Antibody edits against the nucleoid-associated protein DXA97_15710

The target is the nucleoid-associated protein DXA97_15710 from Clostridia: MTKIRRKHHGKTCGFPGGMPGNMNNLMKQAQRMQRQMEETTKELEEKEYSASAGGGAVTVTVSGKKEVLSVKLSEEVVDPDDIEMLQDLIVAATNEALRKMEDESQAAMSKLTGGLGGLGGGFPF

The starting binder is an antibody Fv with heavy-chain and light-chain variable domains: VH: EVQLVQSGAEVKKPGSSVKVSCKASGYKFKRYFTHWVRQAPGQGLEWIGEIDNLLLTTNYNQKFKDRATLTVDKSTSTAYMELSSLRSEDTAVYYCARLITIYTDDHALDIWGQGTLVTVSS VL: DIQMTQSPSSVSASVGDRVTITCKASQGIGKGLAWYQQKPGKSPKLLIYAADKLHSGVPSRFSDSGSGTDFTLTISSLQPEDFATYFCQQDYSFPLTFGGGTKVEIK

Co-folded model of the target and the binder:
């Protein structure tokens, strides 16, 4: 089975007159993987992720598009004598929500490439 | 400057209650949780519970849930632990301690009070 | 509840010696481990948290290695002020639990 690497330029094909059936199978697998990655990306963009900080004093919700959708504060965290705590808690909750989003995105892509592995030059072999 | 100062030693009879105070100074009290830990003479450390100094929510070791009550007074930066239905095995040094951070899930205790000896004897 | 088992219960060592103390959790706790030093008549002092983070003001001769269930506190060159009892603590799940302690005696 011959592995063929695509160049993003698209103009190059120094292809020997090898086995056309093997080339077609490699292209079909590559196209299927590309469609699955696009579908997975769209699904992930529509998901929401929430995280809290300060024992629930601040909760931030983000989207898979990395947009902050909401910030929820307890009344107790709103303290004019300690604005810095509020700011730090918002930062902490936001970063945790973004980390959850990134972790799920990474897990979904890892599952997709693992399920399609082999022909994309992937491991495990 | 950062410190927790606890109320003095107490001698109690079985069946009574004790309330230990813990005054915080040198830091912004509402930014932290207060934990309570005890140490029987010559023995190790036993976690009693925690209180969020801001939200006032509590989490107890199940062993103490029916007898321990944790409270705070935000205006005086003081935490309290009350233990009821005292027995001789409750004789111990009781510590308050500050949770190191509210920004991560770390539950290490970075500042400790000096300890309060509670002796339960008939 | 997660049981924390320390060994040895005591150790005698000379100034300058390398001292190791072990702590074993009854189940995996990741890096959810802290170490405390307690001198006679005093409250505990935090040394290390999150298994590998040295608390502010703690000398670099103190270190931890391990993850999961088996952890080792190392004092690379024992000093006279290191005479104390050492406790490990897990923070992976409630209730927080502590090891039984290891007494370090300086000859």
């Amino acid at each position: 089975m011959t592995k063929i690497r695509r160049k993003h330029h698209g103009k190059t094909c120094g292809f020997p007159g090898g086995m056309p059936g093997n080339m077609n199978n490699l292209m079909k697998q590559a196209q299927r993987m590309q469609r699955q990655m696009e579908e997975t990306t769209k699904e992930l963009e529509e998901k929401e992720y929430s995280a809290s900080a300060g024992g629930g004093a601040v909760t931030v919700t983000v989207s898979g598009k990395k947009e902050v959708l909401s910030v929820k504060l307890s009344e107790e965290v709103v303290d004019p004598d300690d604005i810095e705590m509020l700011q730090d808690l918002i930062v902490a909750a936001t970063n945790e929500a973004l980390r959850k989003m990134e972790d799920e995105s990474q897990a979904a892509m890892s599952k997709l490439t693992g399920g399609l592995g082999g022909l994309g030059g992937g491991f495990p072999f | 400057e950062v410190q927790l100062v606890q109320s003095g030693a107490e001698v109690k009879k079985p069946g009574s209650s004790v309330k230990v105070s813990c005054k915080a100074s040198g830091y912004k009290f509402k930014r932290y949780f207060t934990h309570w830990v005890r140490q029987a003479p010559g023995q190790g450390l036993e976690w009693i519970g925690e209180i969020d100094n801001l939200l006032l929510t509590t989490n107890y070791n199940q062993k103490f849930k029916d007898r321990a009550t944790l409270t705070v007074d935000k205006s005086t930066s003081t935490a309290y632990m009350e233990l009821s239905s005292l027995r001789s095995e409750d004789t111990a040094v009781y510590y308050c301690a500050r949770l190191i951070t509210i920004y991560t899930d770390d539950h290490a205790l970075d500042i400790w009070g000096q300890g309060t000896l509670v002796t339960v004897s008939s | 509840d997660i049981q924390m088992t320390q060994s040895p219960s005591s150790v005698s060592a000379s100034v300058g010696d390398r001292v190791t103390i072990t702590c074993k959790a009854s189940q995996g706790i990741g890096k959810g481990l802290a170490w405390y030093q307690q001198k006679p008549g005093k409250s505990p002092k935090l040394l290390i948290y999150a298994a590998d983070k040295l608390h502010s003001g703690v000398p670099s001769r103190f270190s931890d290695s391990g993850s999961g269930t088996d952890f080792t506190l190392t004092i690379s060159s024992l000093q006279p002020e290191d005479f104390a009892t050492y406790f490990c603590q897990q923070d992976y799940s409630f209730p927080l639990t502590f090891g039984g302690g290891t007494k370090v005696e300086i000859k």

The site on the target includes a glycine loop, G54 to G56, flanked by A53 and A57. Nearby helices supply nonpolar V77, M85, L89 and A92 and acidic E76, E84 and D88, while a loop adds D79, D81 and D82. Numbering is sequential along each chain and follows no antibody scheme. All structures and effects on binding here are a prediction model's estimates, presumably sensible but not measured.

At the start, heavy-chain K28, K30 and R31 in CDR-H1 form salt bridges with the target's acidic residues, and heavy-chain F33 rests on target G55. Heavy-chain L54 and L55 in CDR-H2 lie around target E76, while heavy-chain I102 and Y103 in CDR-H3 cover the area around target L89. Each round is compared with the working design, the best so far, which begins as this Fv.

Q: What does heavy-chain L54F, in CDR-H2, do to predicted binding?

A: It scores far below the working design and is dropped. Leucine sits against target E76 and V77, whereas the phenylalanine variant cannot be placed reliably on the target. The ring may be too bulky here, but there are no dependable contacts to confirm that.

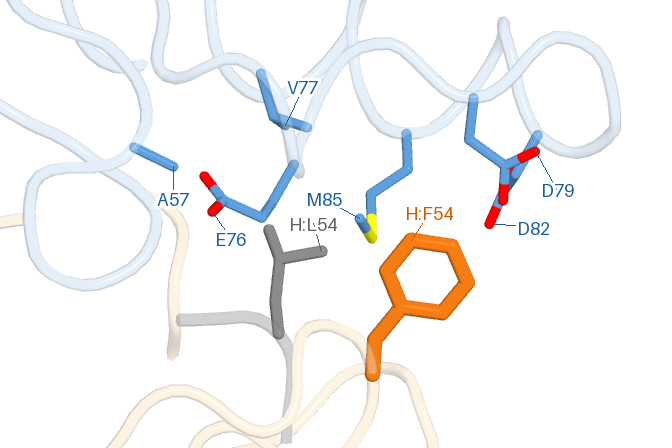
Heavy-chain L54F, with the old side chain in gray, the new one in orange, and target A57, E76, V77, D79, D82 and M85 in blue. These views use one predicted model apiece and draw its polar contacts as dashes; the text counts only contacts that most of the models share.

Q: How does a smaller side chain fare, with heavy-chain L54V?

A: It also ranks far worse, so leucine stays. The fit against target E76 and V77 again gives way to an uncertain binding arrangement. Valine is shorter and branches closer to the backbone, which suggests that nonpolar character is not enough without leucine's reach and shape.

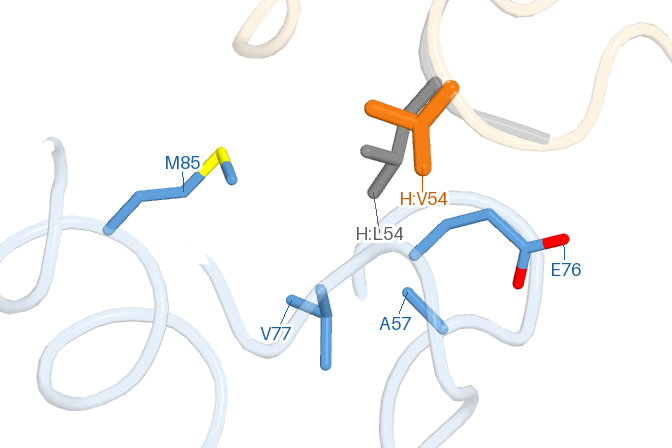
Heavy-chain L54V overlaid on the earlier design's pose, with target A57, E76, V77 and M85.

Q: What follows from heavy-chain I102F, in CDR-H3?

A: Predicted affinity increases, and F102 enters the working design. Like isoleucine, phenylalanine makes a backbone-to-backbone hydrogen bond with target G54 and nestles against target G54, M85 and L89. With the same partners, the ring probably fills this largely nonpolar space better. Elsewhere, heavy-chain L54 gains contact with target M85, and heavy-chain K28 loses its salt bridge to target D82.

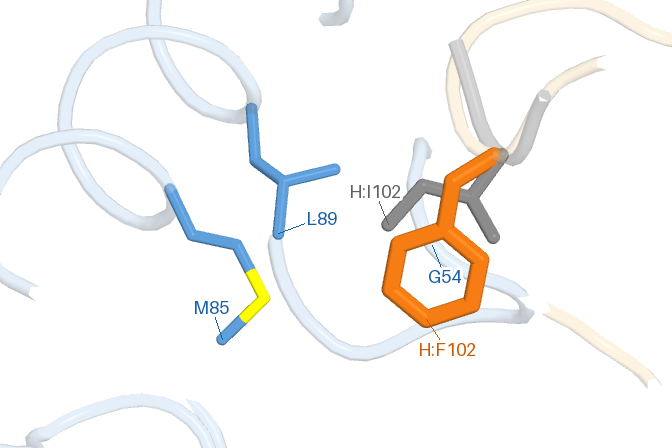
Heavy-chain I102F beside target G54, M85 and L89.

Q: Heavy-chain D52N turns an acid into an amide in CDR-H2. What is the result?

A: The modelled interaction gets stronger, and N52 is carried forward alongside F102. Aspartate only grazes target G54 and G55, while asparagine hydrogen-bonds to the backbone of G54. Glycine leaves its backbone accessible, and an amide can donate a hydrogen bond to a carbonyl where a charged aspartate cannot. Removing a negative charge near an acidic site may help as well.

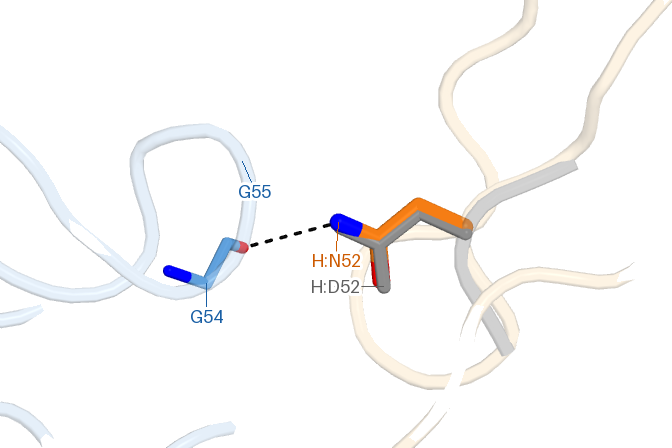
Heavy-chain D52N next to target G54 and G55.

Q: How does heavy-chain Y103H, in CDR-H3, compare?

A: It ranks worse, and tyrosine is kept. Tyrosine lies along a target helix, touching D88, L89 and A92, but histidine reaches only A92. Heavy-chain F33 also loses contact with target G54, as does heavy-chain F102 with target M85. The smaller, more polar ring seems to cover too little of the helix and may unsettle nearby packing.

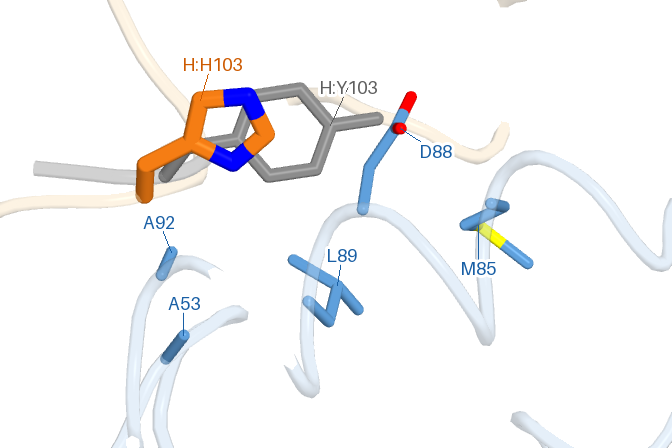
Heavy-chain Y103H with target A53, M85, D88, L89 and A92.

Q: What happens with heavy-chain R31M, in CDR-H1?

A: The edit is predicted to impair binding and is set aside. Arginine forms salt bridges with target D82 and E84 while leaning on target M85. Methionine retains only the M85 contact, and heavy-chain F102 loses its own contact with that residue. A long nonpolar side chain apparently replaces arginine's packing but cannot make up for its charge.

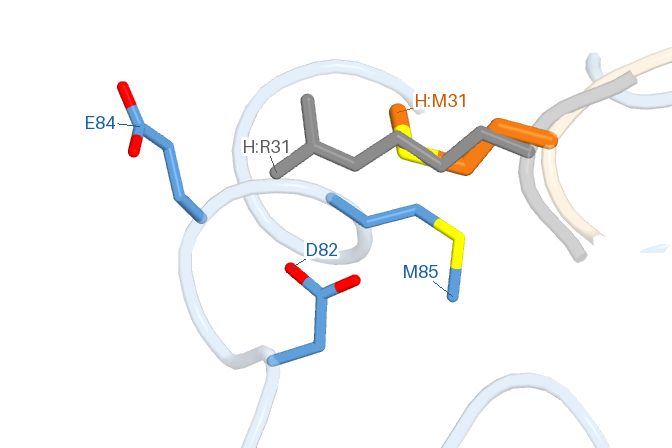
Heavy-chain R31M near target D82, E84 and M85.

Q: Where does heavy-chain L55Y, in CDR-H2, rank?

A: It scores far below the working design, which keeps L55. Leucine tucks against target G56, A57 and E76, but with tyrosine the prediction settles on no trustworthy arrangement. There may be too little room for a large ring beside the glycine loop, although the contacts cannot establish the cause.

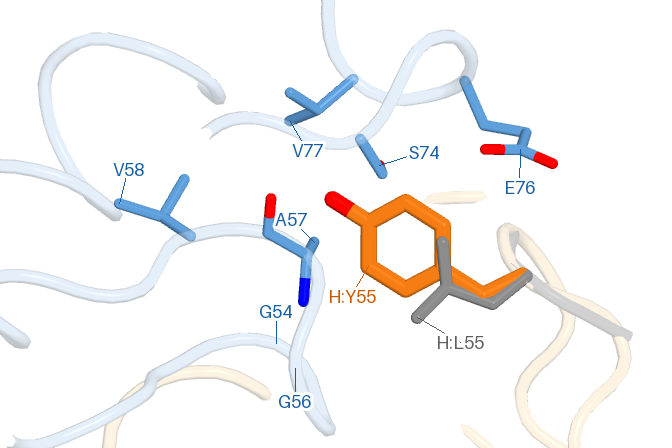
Heavy-chain L55Y overlaid on the earlier design's pose, with target residues including G56, A57, S74 and E76.

Q: What is the effect of the branched, nonpolar side chain in heavy-chain R31I?

A: Predicted affinity decreases, so R31 remains. Isoleucine touches target M85 and L89 but gives up the salt bridges to target D82 and E84. Heavy-chain K30 picks up a salt bridge to target D82 and contact with target M85, while heavy-chain F102 parts from M85. These gains do not appear to repay the loss of arginine's charge pairing.

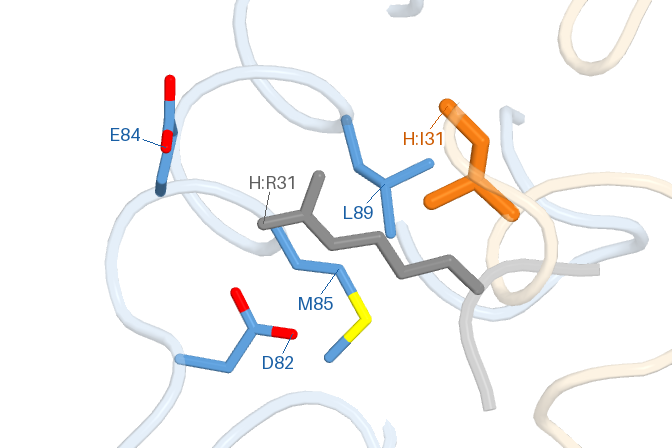
Heavy-chain R31I with target D82, E84, M85 and L89.

Q: Heavy-chain L54K puts a positive charge in CDR-H2. How does the design respond?

A: The modelled interaction gets weaker, and the edit is not kept. Leucine contacts target E76, V77 and M85. Lysine keeps M85, hydrogen-bonds to the E76 backbone and forms a salt bridge with target D79, but no longer packs against E76 or V77. Heavy-chain L55 also loses touch with target G56. Close nonpolar packing seems worth more here than the added polar bonds.

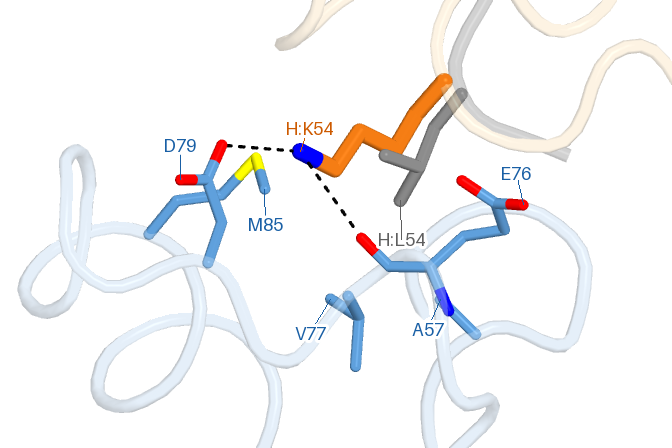
Heavy-chain L54K among target A57, E76, V77, D79 and M85.

Q: What comes of heavy-chain F102G, in CDR-H3?

A: It ranks worse, leaving F102 in place. Phenylalanine rests on target G54, M85 and L89, whereas glycine makes no lasting contact with the target. Even the backbone hydrogen bond to G54 disappears, though glycine is chemically able to form it. The side chain therefore probably helps hold the loop in position as well as filling space.

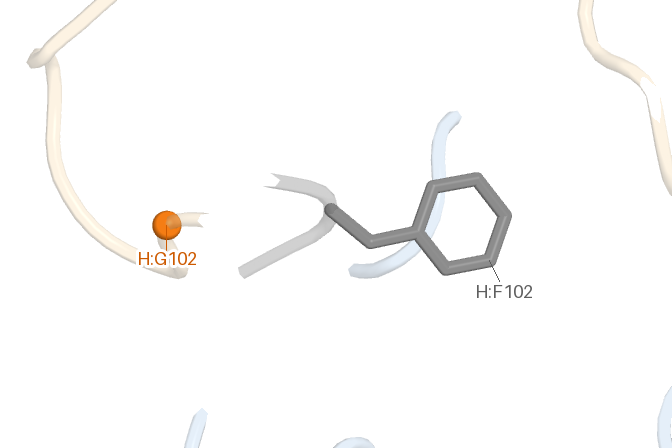
Heavy-chain F102G, with the old binder overlaid on the new pose and no target residue near enough to draw.

Q: How does heavy-chain L54Y, in CDR-H2, fare?

A: Predicted affinity decreases sharply, and leucine is retained. Tyrosine preserves leucine's contacts with target E76, V77 and M85 and adds a hydrogen bond to the E76 backbone. However, heavy-chain K30 loses its salt bridge to target D79, heavy-chain R31 trades target E84 for D88, and heavy-chain F102 loses target M85. Taken with L54F, this suggests that a ring here disturbs the wider interface, even when its own contacts look good.

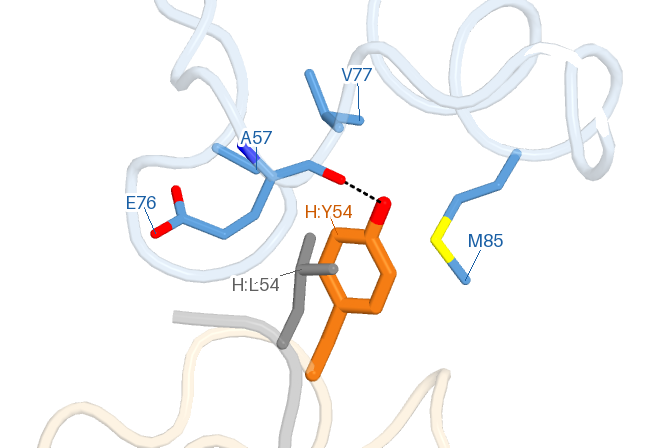
Heavy-chain L54Y beside target A57, E76, V77 and M85.

Q: What does a larger ring do in CDR-H3, with heavy-chain F102W?

A: It scores below the working design, so phenylalanine stays. Tryptophan still touches target G54, M85 and L89 and hydrogen-bonds to the G54 backbone, but the bond is no longer backbone-to-backbone. Heavy-chain F33 also loses contact with target G54. The extra bulk may shift the fit at the glycine loop, making phenylalanine a better match than either the smaller or the larger residues tried.

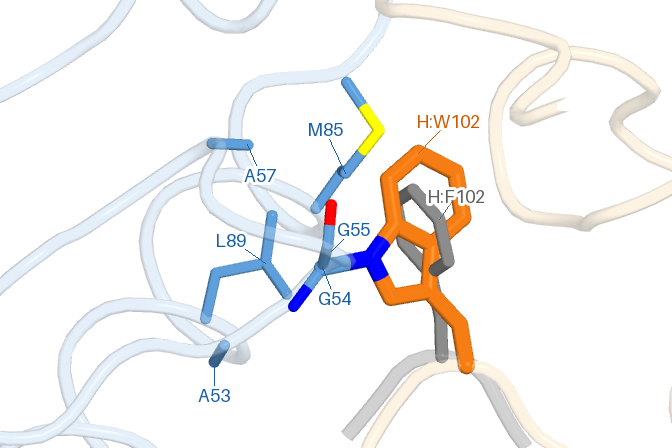
Heavy-chain F102W with target A53, G54, G55, A57, M85 and L89.

Q: What happens with light-chain G32S, in CDR-L1?

A: It ranks about the same, and the working design keeps glycine. Neither residue is in regular contact with the target, which plausibly explains why this small change makes little difference.

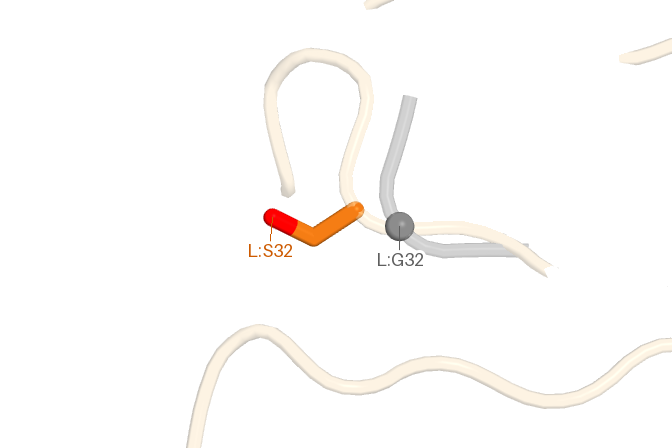
Light-chain G32S, with no target residue near enough to draw.

Q: Heavy-chain R31K exchanges one positive side chain for another. How does it compare?

A: It is predicted to impair binding and is not adopted. Lysine keeps the salt bridge to target D82 and the contact with target M85, but loses target E84. Heavy-chain D105 also ends up near target E96, another negative charge. Positive charge alone seems insufficient, perhaps because arginine's broad guanidinium group can span neighbouring acids more readily than lysine's amine.

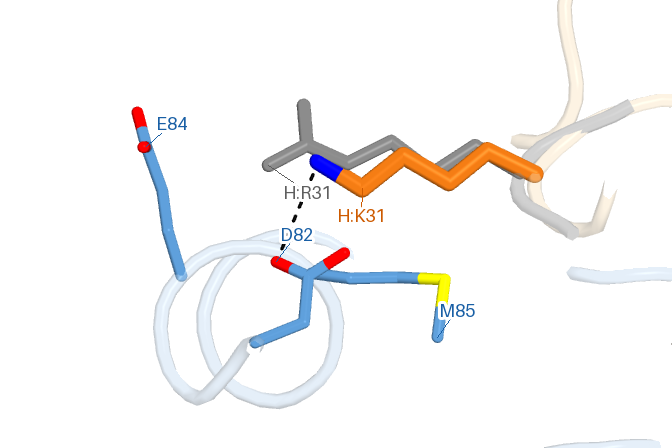
Heavy-chain R31K near target D82, E84 and M85.

Q: What is the outcome of heavy-chain K28D, in CDR-H1?

A: The design ranks worse, so K28 stays. Lysine only brushes target D81 and D82 in the working design, but aspartate brings a negative charge close to D82. Heavy-chain K30 moves its salt bridge from target D79 to D82 and gains contact with target M85. Meanwhile, heavy-chain R31 loses target E84, and heavy-chain L54 loses target V77. Repulsion at the edge of the interface probably drives these shifts.

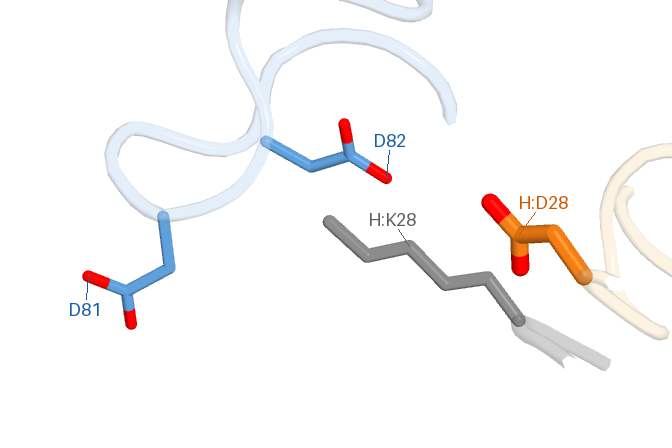
Heavy-chain K28D next to target D81 and D82.

Q: How does a neutral, polar side chain fare in CDR-H1, with heavy-chain R31N?

A: The modelled interaction gets weaker, and arginine is kept. Asparagine still touches target M85, but offers only a hydrogen bond to target D82 in place of the salt bridges to D82 and E84. Heavy-chain D105 again approaches the like-charged target E96. Every replacement tried for heavy-chain R31 loses the link to target E84, which points to the value of engaging D82 and E84 together.

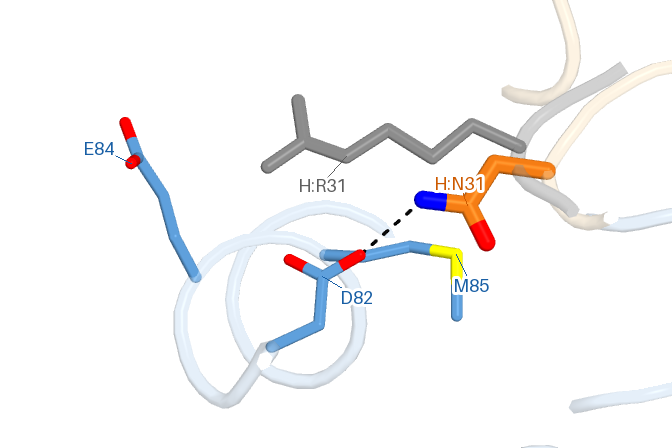
Heavy-chain R31N with target D82, E84 and M85.

The best design overall carries heavy-chain I102F and D52N. It ranks far better than the start, and its interface is predicted with moderate confidence. Its sequence is: VH: EVQLVQSGAEVKKPGSSVKVSCKASGYKFKRYFTHWVRQAPGQGLEWIGEINNLLLTTNYNQKFKDRATLTVDKSTSTAYMELSSLRSEDTAVYYCARLITFYTDDHALDIWGQGTLVTVSS VL: DIQMTQSPSSVSASVGDRVTITCKASQGIGKGLAWYQQKPGKSPKLLIYAADKLHSGVPSRFSDSGSGTDFTLTISSLQPEDFATYFCQQDYSFPLTFGGGTKVEIK

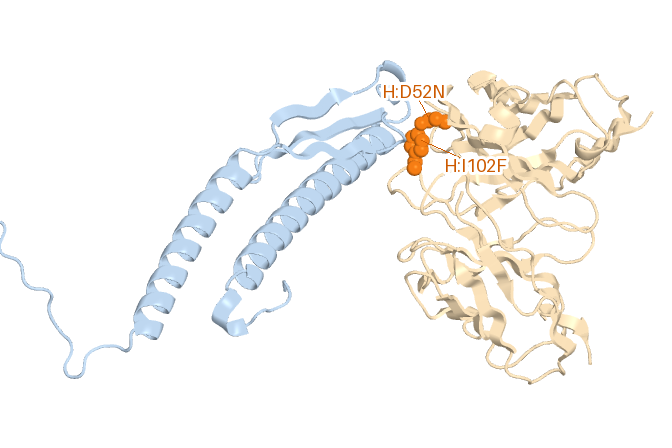
The whole final complex, with the target in pale blue, the binder in pale orange, and the side chains from heavy-chain D52N and I102F as orange spheres.

The predictions favor an interface carried by the heavy chain, with closely fitted side chains over the target's glycine loop and nonpolar patch. Heavy-chain F102 supplies a medium-sized aromatic ring against target M85 and L89 and a backbone hydrogen bond to target G54. Heavy-chain N52 offers a neutral amide to that same glycine, with heavy-chain F33 resting on the loop. Heavy-chain Y103 covers the helix from target D88 to A92, and heavy-chain L54 and L55 do best as leucines, among the residues tried.

Opposite the target's acidic stretch, the predictions favor positive charge: heavy-chain R31 spanning target D82 and E84, heavy-chain K30 paired with target D79, and lysine over aspartate at heavy-chain position 28. In the heavy chain, they argue against aromatic rings at 54 or 55, valine or lysine at 54, glycine or tryptophan at 102, histidine at 103, and giving up arginine at 31, even for lysine.